# Tuning a minibinder against a Sinorhizobium hydrogenase accessory protein

The target was a hydrogenase accessory protein from an unclassified Sinorhizobium, possibly just one domain of it.

Target sequence: MPSAVVRALSERVRLPVVDETNIDVFLASTTGEPVNAVLFFTGDPSQRPEVDDVAVILPELLRLFRGRLRGAVVRRTAEDKLKTRFNVVVMPSLVVTWRDQLVGVLGNVRDWSEYIEKIGACLAPDAPVVVPSGGPQVVMPVPAGEIVR

Starting minibinder: QKKDLKKLMKKLLKLFKKLLKDYGHYHPGSRRYSLLKFLYDRFAKRKEEEDEDDDDEDEDDEEEYIYEALKALIKRLKKIMKAIEKKSKKKKQ

Backbone model:
């Protein structure tokens, strides 16, 4: 059972809850939506009550990065199925993506300046994406068509 | 009922501030202190702004979220501070 503050993320802050059935739809960017997302892997609150610290910070991060970052909470029952895809080793974790590609993982509770610094780096136009295992890594400047005018 | 929540929020913010000050005395450079201090400042600032305008329905959901957040943080800080106080009493010997 998620904690009260984690439940409030979906109930009051209105963050989507994602699992293996809908995550690719969520990660796909539509016109007008940011291409970067953050996924909150919560873990077991009875073992890691510090999950609530991350739950409290997440809406503030989304406010800071408004227009550049979308957020979702990963359903507890889907966490084990999705953790390997996103290189999640410890929970709680915030996972940053570019569309369906992994860009970075922030495990454990961190201070505010570390969240800003690391997430901001993940949102940089030249941030590398992590190629799924086995494939050659292609570093392409995706915003090559979005030139400095 | 909205008036009752506003009163409770003020009490929770005061309690959170007190616990945070005590925690910061023992752990002034910690990641947790830095995070919690930032959260307190943000919640206190928003509470001040809400007193000026409270006809926004998004504000009600926000207030309920902050209420749940403060309760969770206070509960954790009380537990942490209790453990610190036990350790302090032992060292006093």
């Amino acid at each position: 059972m998620p904690s009260a503050v984690v439940r409030a993320l979906s109930e009051r802050v209105r963050l989507p809850v994602v699992d293996e059935t809908n995550i690719d739809v969520f990660l796909a960017s539509t016109t007008g939506e940011p291409v970067n997302a953050v996924l909150f892997f919560t873990g077991d609150p009875s073992q890691r009550p510090e999950v609530d610290d991350v739950a409290v910070i997440l809406p503030e991060l989304l406010r800071l990065f408004r227009g550049r970052l979308r957020g979702a909470v990963v359903r507890r029952t889907a966490e084990d199925k999705l953790k390997t895809r996103f290189n999640v080793v410890v929970m709680p974790s915030l996972v940053v993506t570019w569309r369906d590609q992994l860009v970075g993982v922030l495990g454990n509770v961190r201070d505010w300046s570390e969240y800003i610094e690391k997430i901001g780096a993940c949102l940089a136009p030249d941030a590398p994406v992590v190629v799924p295992s086995g494939g050659p890594q292609v570093v392409m400047p995706v915003p090559a068509g979005e030139i400095v005018r | 009922q909205k008036k009752d929540l506003k009163k409770l929020m003020k009490k929770l913010l005061k309690l959170f501030k007190k616990l945070l000050k005590d925690y910061g005395h023992y752990h002034p450079g910690s990641r947790r202190y830095s995070l919690l201090k930032f959260l307190y400042d943000r919640f206190a600032k928003r509470k001040e702004e809400e007193d000026e305008d409270d006809d926004d329905e998004d504000e009600d959901d926000e207030e309920e979220y902050i209420y749940e957040a403060l309760k969770a943080l206070i509960k954790r800080l009380k537990k942490i501070m209790k453990a610190i106080e036990k350790k302090s009493k032992k060292k006093k010997q």

Every structure and binding outcome here came from computation, not experiment.

## Candidate 1: R31Y + Y65N

Arg31, on the binder's second helix, touched target Asp111 and formed a salt bridge with Glu114. Tyr65, on its third helix, nestled among target Val5, Ala8, Leu9, Val13 and Pro59, hydrogen-bonding to the backbone of Ala55 and Val56.

Predicted affinity fell sharply, and no reliable complex emerged. Small, polar asparagine probably left that hydrophobic pocket underfilled, though either mutation could have contributed.

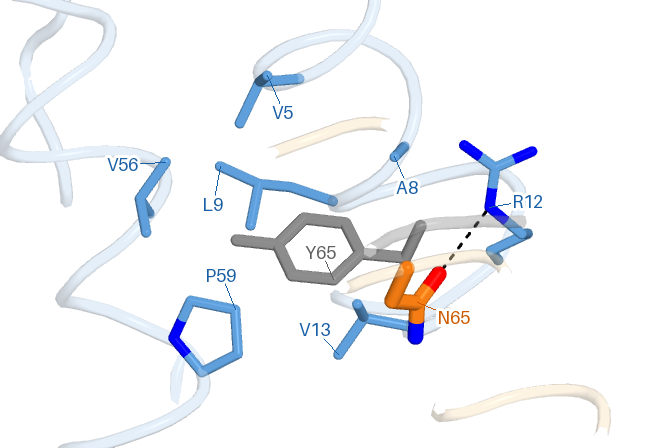
Y65N beside target Val5, Leu9, Val13 and Pro59, with the old side chain gray, the new one orange and target residues blue. Each close-up shows one of several predicted models, with close polar atoms joined by dashes; the description keeps to bonds found in a majority of the models.

## Candidate 2: R46K + L73H

Binder Arg46 paired with target Glu60, close to the like-charged Arg63, while binder Leu73 rested on target Val56.

Under R46K + L73H, modelled binding was far worse, with no dependable placement. Polar histidine may have suited the valine poorly, or shorter lysine may have strained the salt bridge.

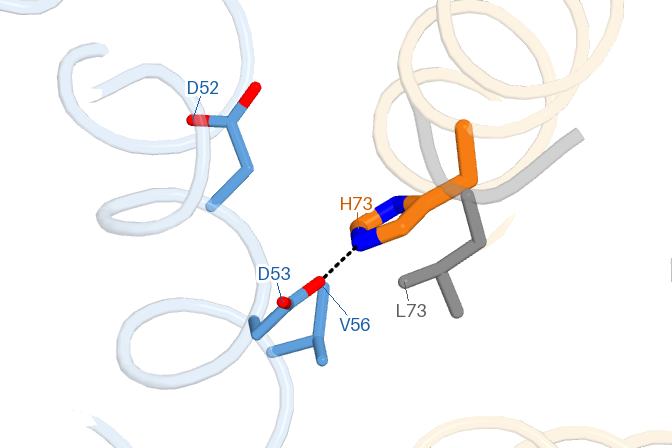
L73H near target Asp52, Asp53 and Val56.

## Candidate 3: E64D

Binder Glu64, on the third helix, lay against target Arg12 and formed a salt bridge with it.

The prediction was a decline from the working design. Asp64 kept both interactions, but binder Asp61 lost its own bridge to Arg12. The shorter acid perhaps drew the arginine out of Asp61's reach.

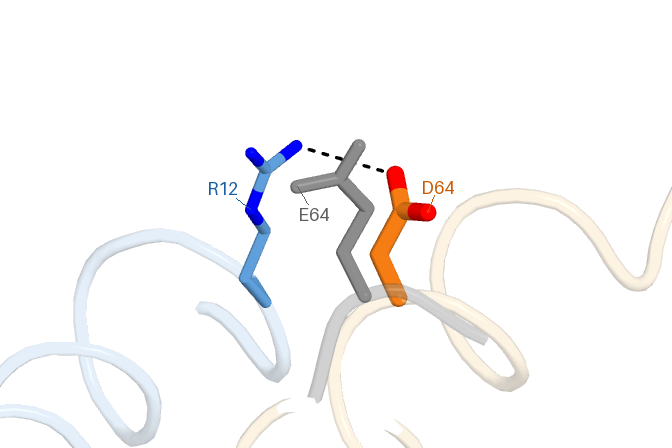
E64D beside target Arg12.

## Candidate 4: F38Y + R42P

On the binder's second helix, Phe38 leaned on target Ile57 and Trp112, and Arg42 paired with target Glu60.

Modelling placed this candidate far below the working design and could not dock it convincingly. Proline, which disrupts helical hydrogen bonding, was the likelier cause, although tyrosine's added hydroxyl could not be cleared.

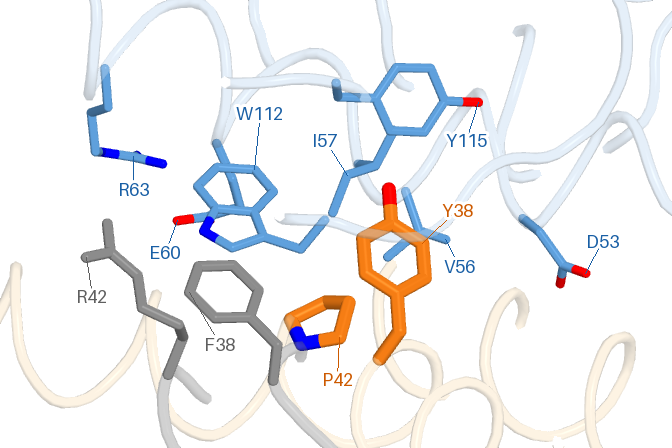
F38Y + R42P overlaid on the working design's pose, near target Ile57, Glu60 and Trp112.

## Candidate 5: K45E + Y65W

Binder Lys45 had no lasting target contact, while Tyr65 occupied the pocket around target Val5, Leu9 and Pro59.

Predicted binding strength grew, and this became the working design. Trp65 traded tyrosine's backbone hydrogen bonds for packing against target Ala55 and Val56, keeping the other pocket contacts. Binder Arg76 also gained a hydrogen bond to target Pro49's backbone. Glu45 stayed out of contact, so a better-filled pocket seemed the likelier explanation, though neither mutation was tested alone.

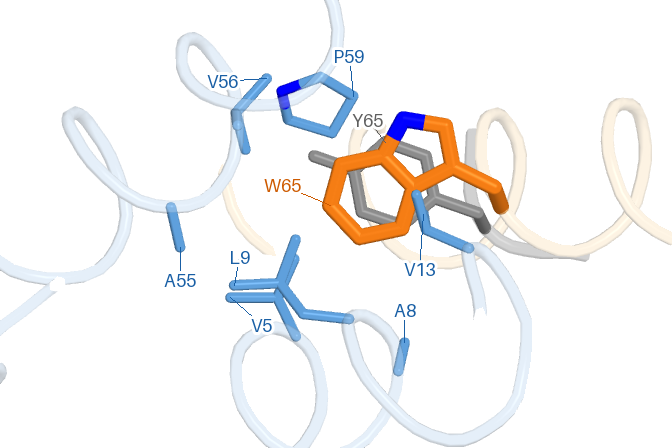
Y65W among target Val5, Ala8, Leu9, Val13, Ala55, Val56 and Pro59.

## Candidate 6: R31G

Binder Arg31 now touched target Asp111 and hydrogen-bonded to the backbone of Val109.

In silico, R31G left affinity about the same, and it was not kept. Gly31 only grazed Asp111, suggesting that arginine's contacts with this target loop added little.

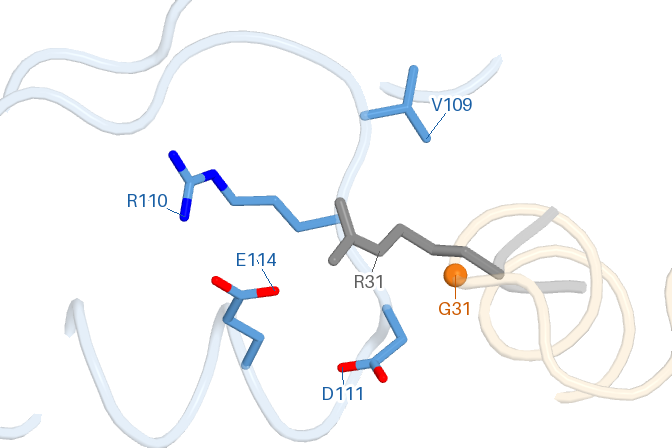
R31G near target Val109, Arg110, Asp111 and Glu114.

## Candidate 7: R32L + R46K

Binder Arg32 and Arg46 formed salt bridges with target Asp53 and Glu60, respectively.

Computed affinity dropped steeply, leaving no trustworthy pose. Leucine could not pair with an acid, which may have mattered. R46K had now appeared in two large declines, but never by itself, so its share remained uncertain.

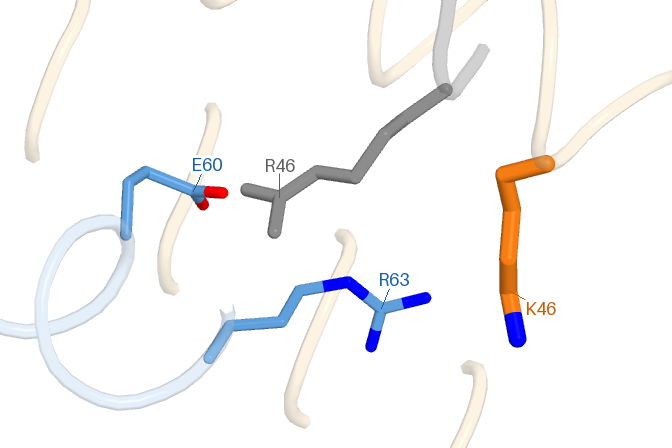
R46K beside target Glu60 and Arg63.

## Candidate 8: L39F

Binder Leu39, on the second helix, sat against target Val56 and Ile57.

With L39F, predicted binding was better, and the mutation was carried forward. Phe39 held Val56, though it and binder Phe38 lost contact with Ile57. Binder Arg32 and Leu35 gained packing on target Asp53, and Leu35 also reached Tyr115. The larger ring may have reseated the helix favorably.

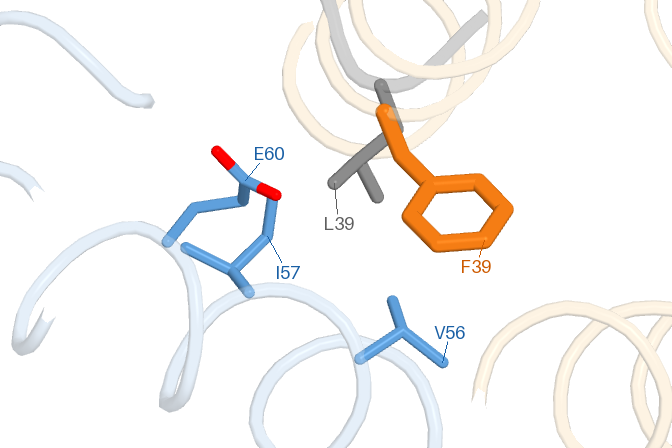
L39F beside target Val56, Ile57 and Glu60.

## Candidate 9: R42M

By this point, binder Arg42 no longer touched the target consistently.

The computed result was a step down from the working design. Met42 packed against target Glu60 and binder Phe39 reached Ile57, but binder Leu35 lost target Asp111 and binder Phe43 lost Glu60. Removing a positive charge near an acid may have cost something, though these mixed changes offered no clear explanation.

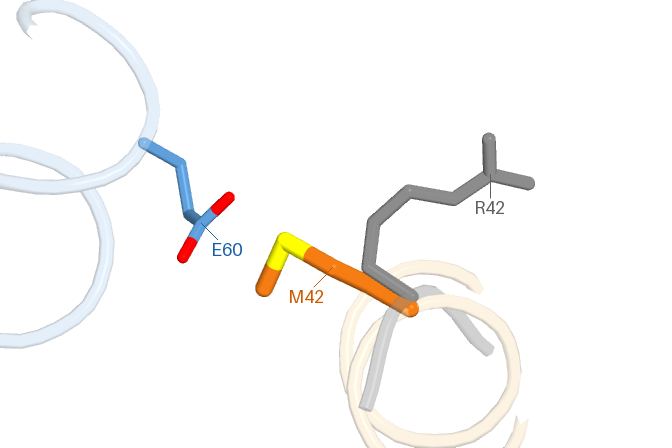
R42M beside target Glu60.

## Candidate 10: R32T + I80L

Binder Arg32 lay against target Asp53 in a salt bridge, whereas binder Ile80 made no persistent contact.

Modelling put this pair below the working design. Neither new residue engaged the target, and binder Leu35 lost target Asp111, Trp112 and Tyr115, despite added packing by binder Phe39 and Phe43. Short, neutral threonine plausibly removed an anchor, although I80L could also have contributed.

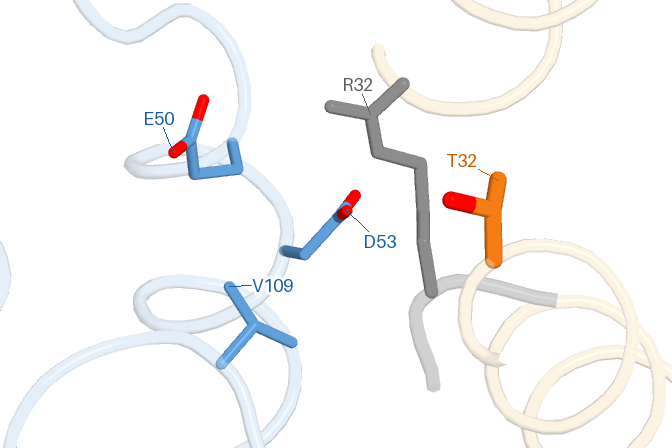
R32T near target Glu50, Asp53 and Val109.

## Candidate 11: L36Y + R42M

Binder Leu36 touched target Asp53, while binder Arg42 still lacked a steady partner.

For this variant, expected binding strength rose, making it the working design. Tyr36 kept the packing on Asp53 and added a hydrogen bond, while Met42 met target Glu60. Binder Phe39 and Phe43 picked up target Ile57 and Val56, respectively. Since R42M alone had lowered predicted affinity, the gain pointed to tyrosine, at least alongside methionine. Its hydroxyl probably suited the acid better than leucine's hydrocarbon did.

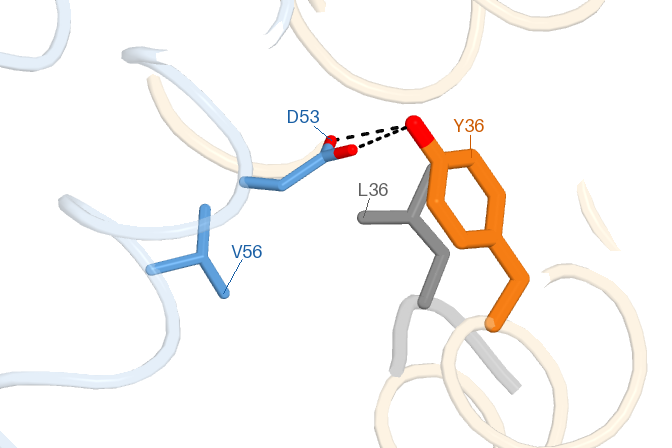
L36Y beside target Asp53 and Val56.

## Candidate 12: F43G

Binder Phe43, on the second helix, covered target Val56.

In silico, F43G lowered affinity drastically, and the binder found no convincing position. Glycine removed the hydrophobic ring and probably loosened the helix too.

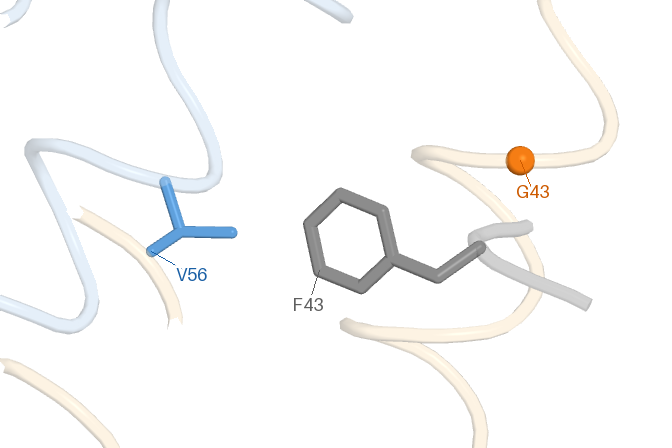
F43G overlaid on the working design's pose, near target Val56.

## Candidate 13: E50L + D53G

The binder's own Glu50, in its second helix, and Asp53, in the following loop, had no stable target contacts.

Predicted affinity went up, and both mutations were kept. Neither new residue engaged the target, so contacts did not explain the gain. Removing two charges from an acid-rich stretch might have eased repulsion within the binder.

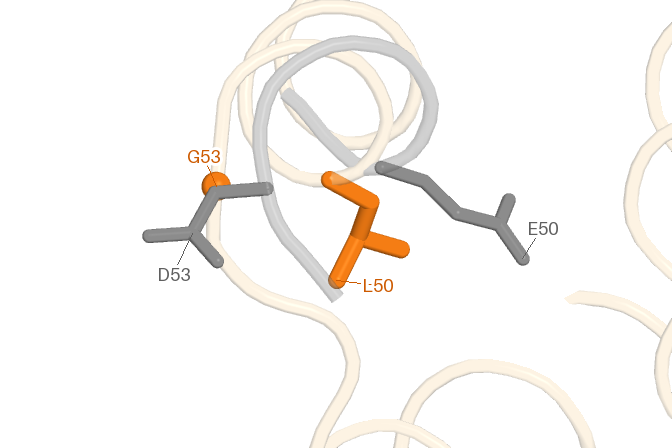
Binder mutations E50L + D53G, with no target residue close enough to draw.

## Candidate 14: R31N

Binder Arg31 now touched target Asp111 and formed salt bridges with both it and Glu114.

Under R31N, modelled binding was essentially unaffected, so arginine stayed. Asn31 still touched Asp111 without either bridge, and binder Trp65 lost target Ala55. As with glycine, the charge seemed dispensable here.

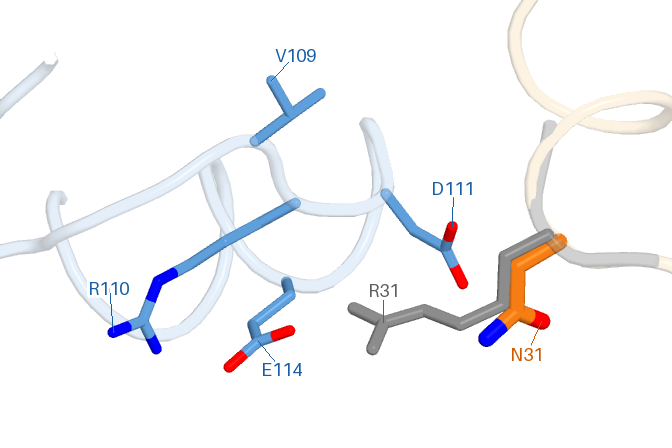
R31N near target Val109, Arg110, Asp111 and Glu114.

## Candidate 15: E57D + E64F

Binder Glu57 had no regular target contact, while binder Glu64 packed and paired with target Arg12.

The prediction showed no real departure from the working design, which was retained. Asp57 remained unengaged, and Phe64 lay against Arg12 without a salt bridge. An aromatic face can suit arginine and may have compensated.

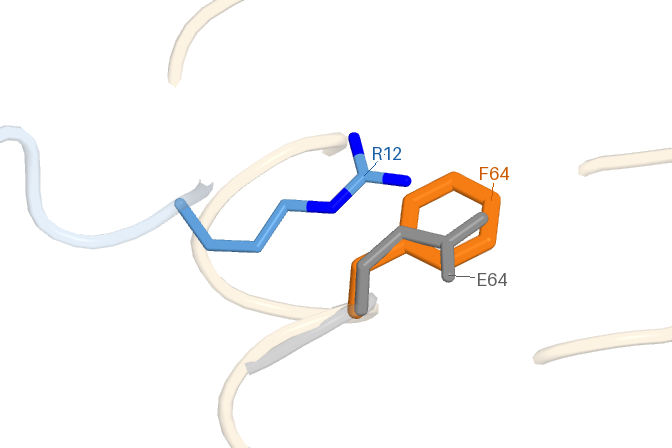
E64F beside target Arg12.

## What the predictions favor

The best design was candidate 13, carrying L36Y + L39F + R42M + K45E + E50L + D53G + Y65W. It had a confidently modelled interface and was predicted to bind far better than the start.

Final sequence: QKKDLKKLMKKLLKLFKKLLKDYGHYHPGSRRYSLYKFFYDMFAERKEELDEGDDDEDEDDEEEWIYEALKALIKRLKKIMKAIEKKSKKKKQ

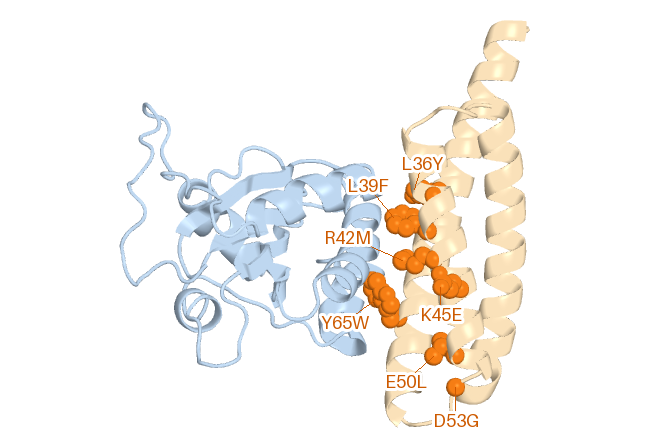
The final complex, with the target pale blue, the binder pale orange and side chains changed from the start as orange spheres.

The predictions favor a hydrophobic center built from two binder helices. A large aromatic at binder position 65, tryptophan in the best design, fills the pocket lined by target Val5, Leu9, Val13 and Pro59. Binder Phe39, Phe43 and Leu73 cover target Val56, with Leu35 and Phe38 extending the packing to target Ile57 and Trp112.

Around that center, they favor polar partners for the target's charges. Binder Tyr36 and Arg76 meet target Asp53, binder Arg46 meets target Glu60, and binder Asp61 and Glu64 meet target Arg12. Arg32 also looks worth keeping, although it was only changed in pairs. Binder position 31 tolerated glycine and asparagine, and position 64 accepted phenylalanine alongside E57D.

The predictions argue against glycine at binder position 43, aspartate at 64, and methionine at 42 without Tyr36. On the weaker evidence of paired mutations, they also discourage proline at 42, lysine at 46 and polar replacements such as Asn65 or His73 in the hydrophobic center.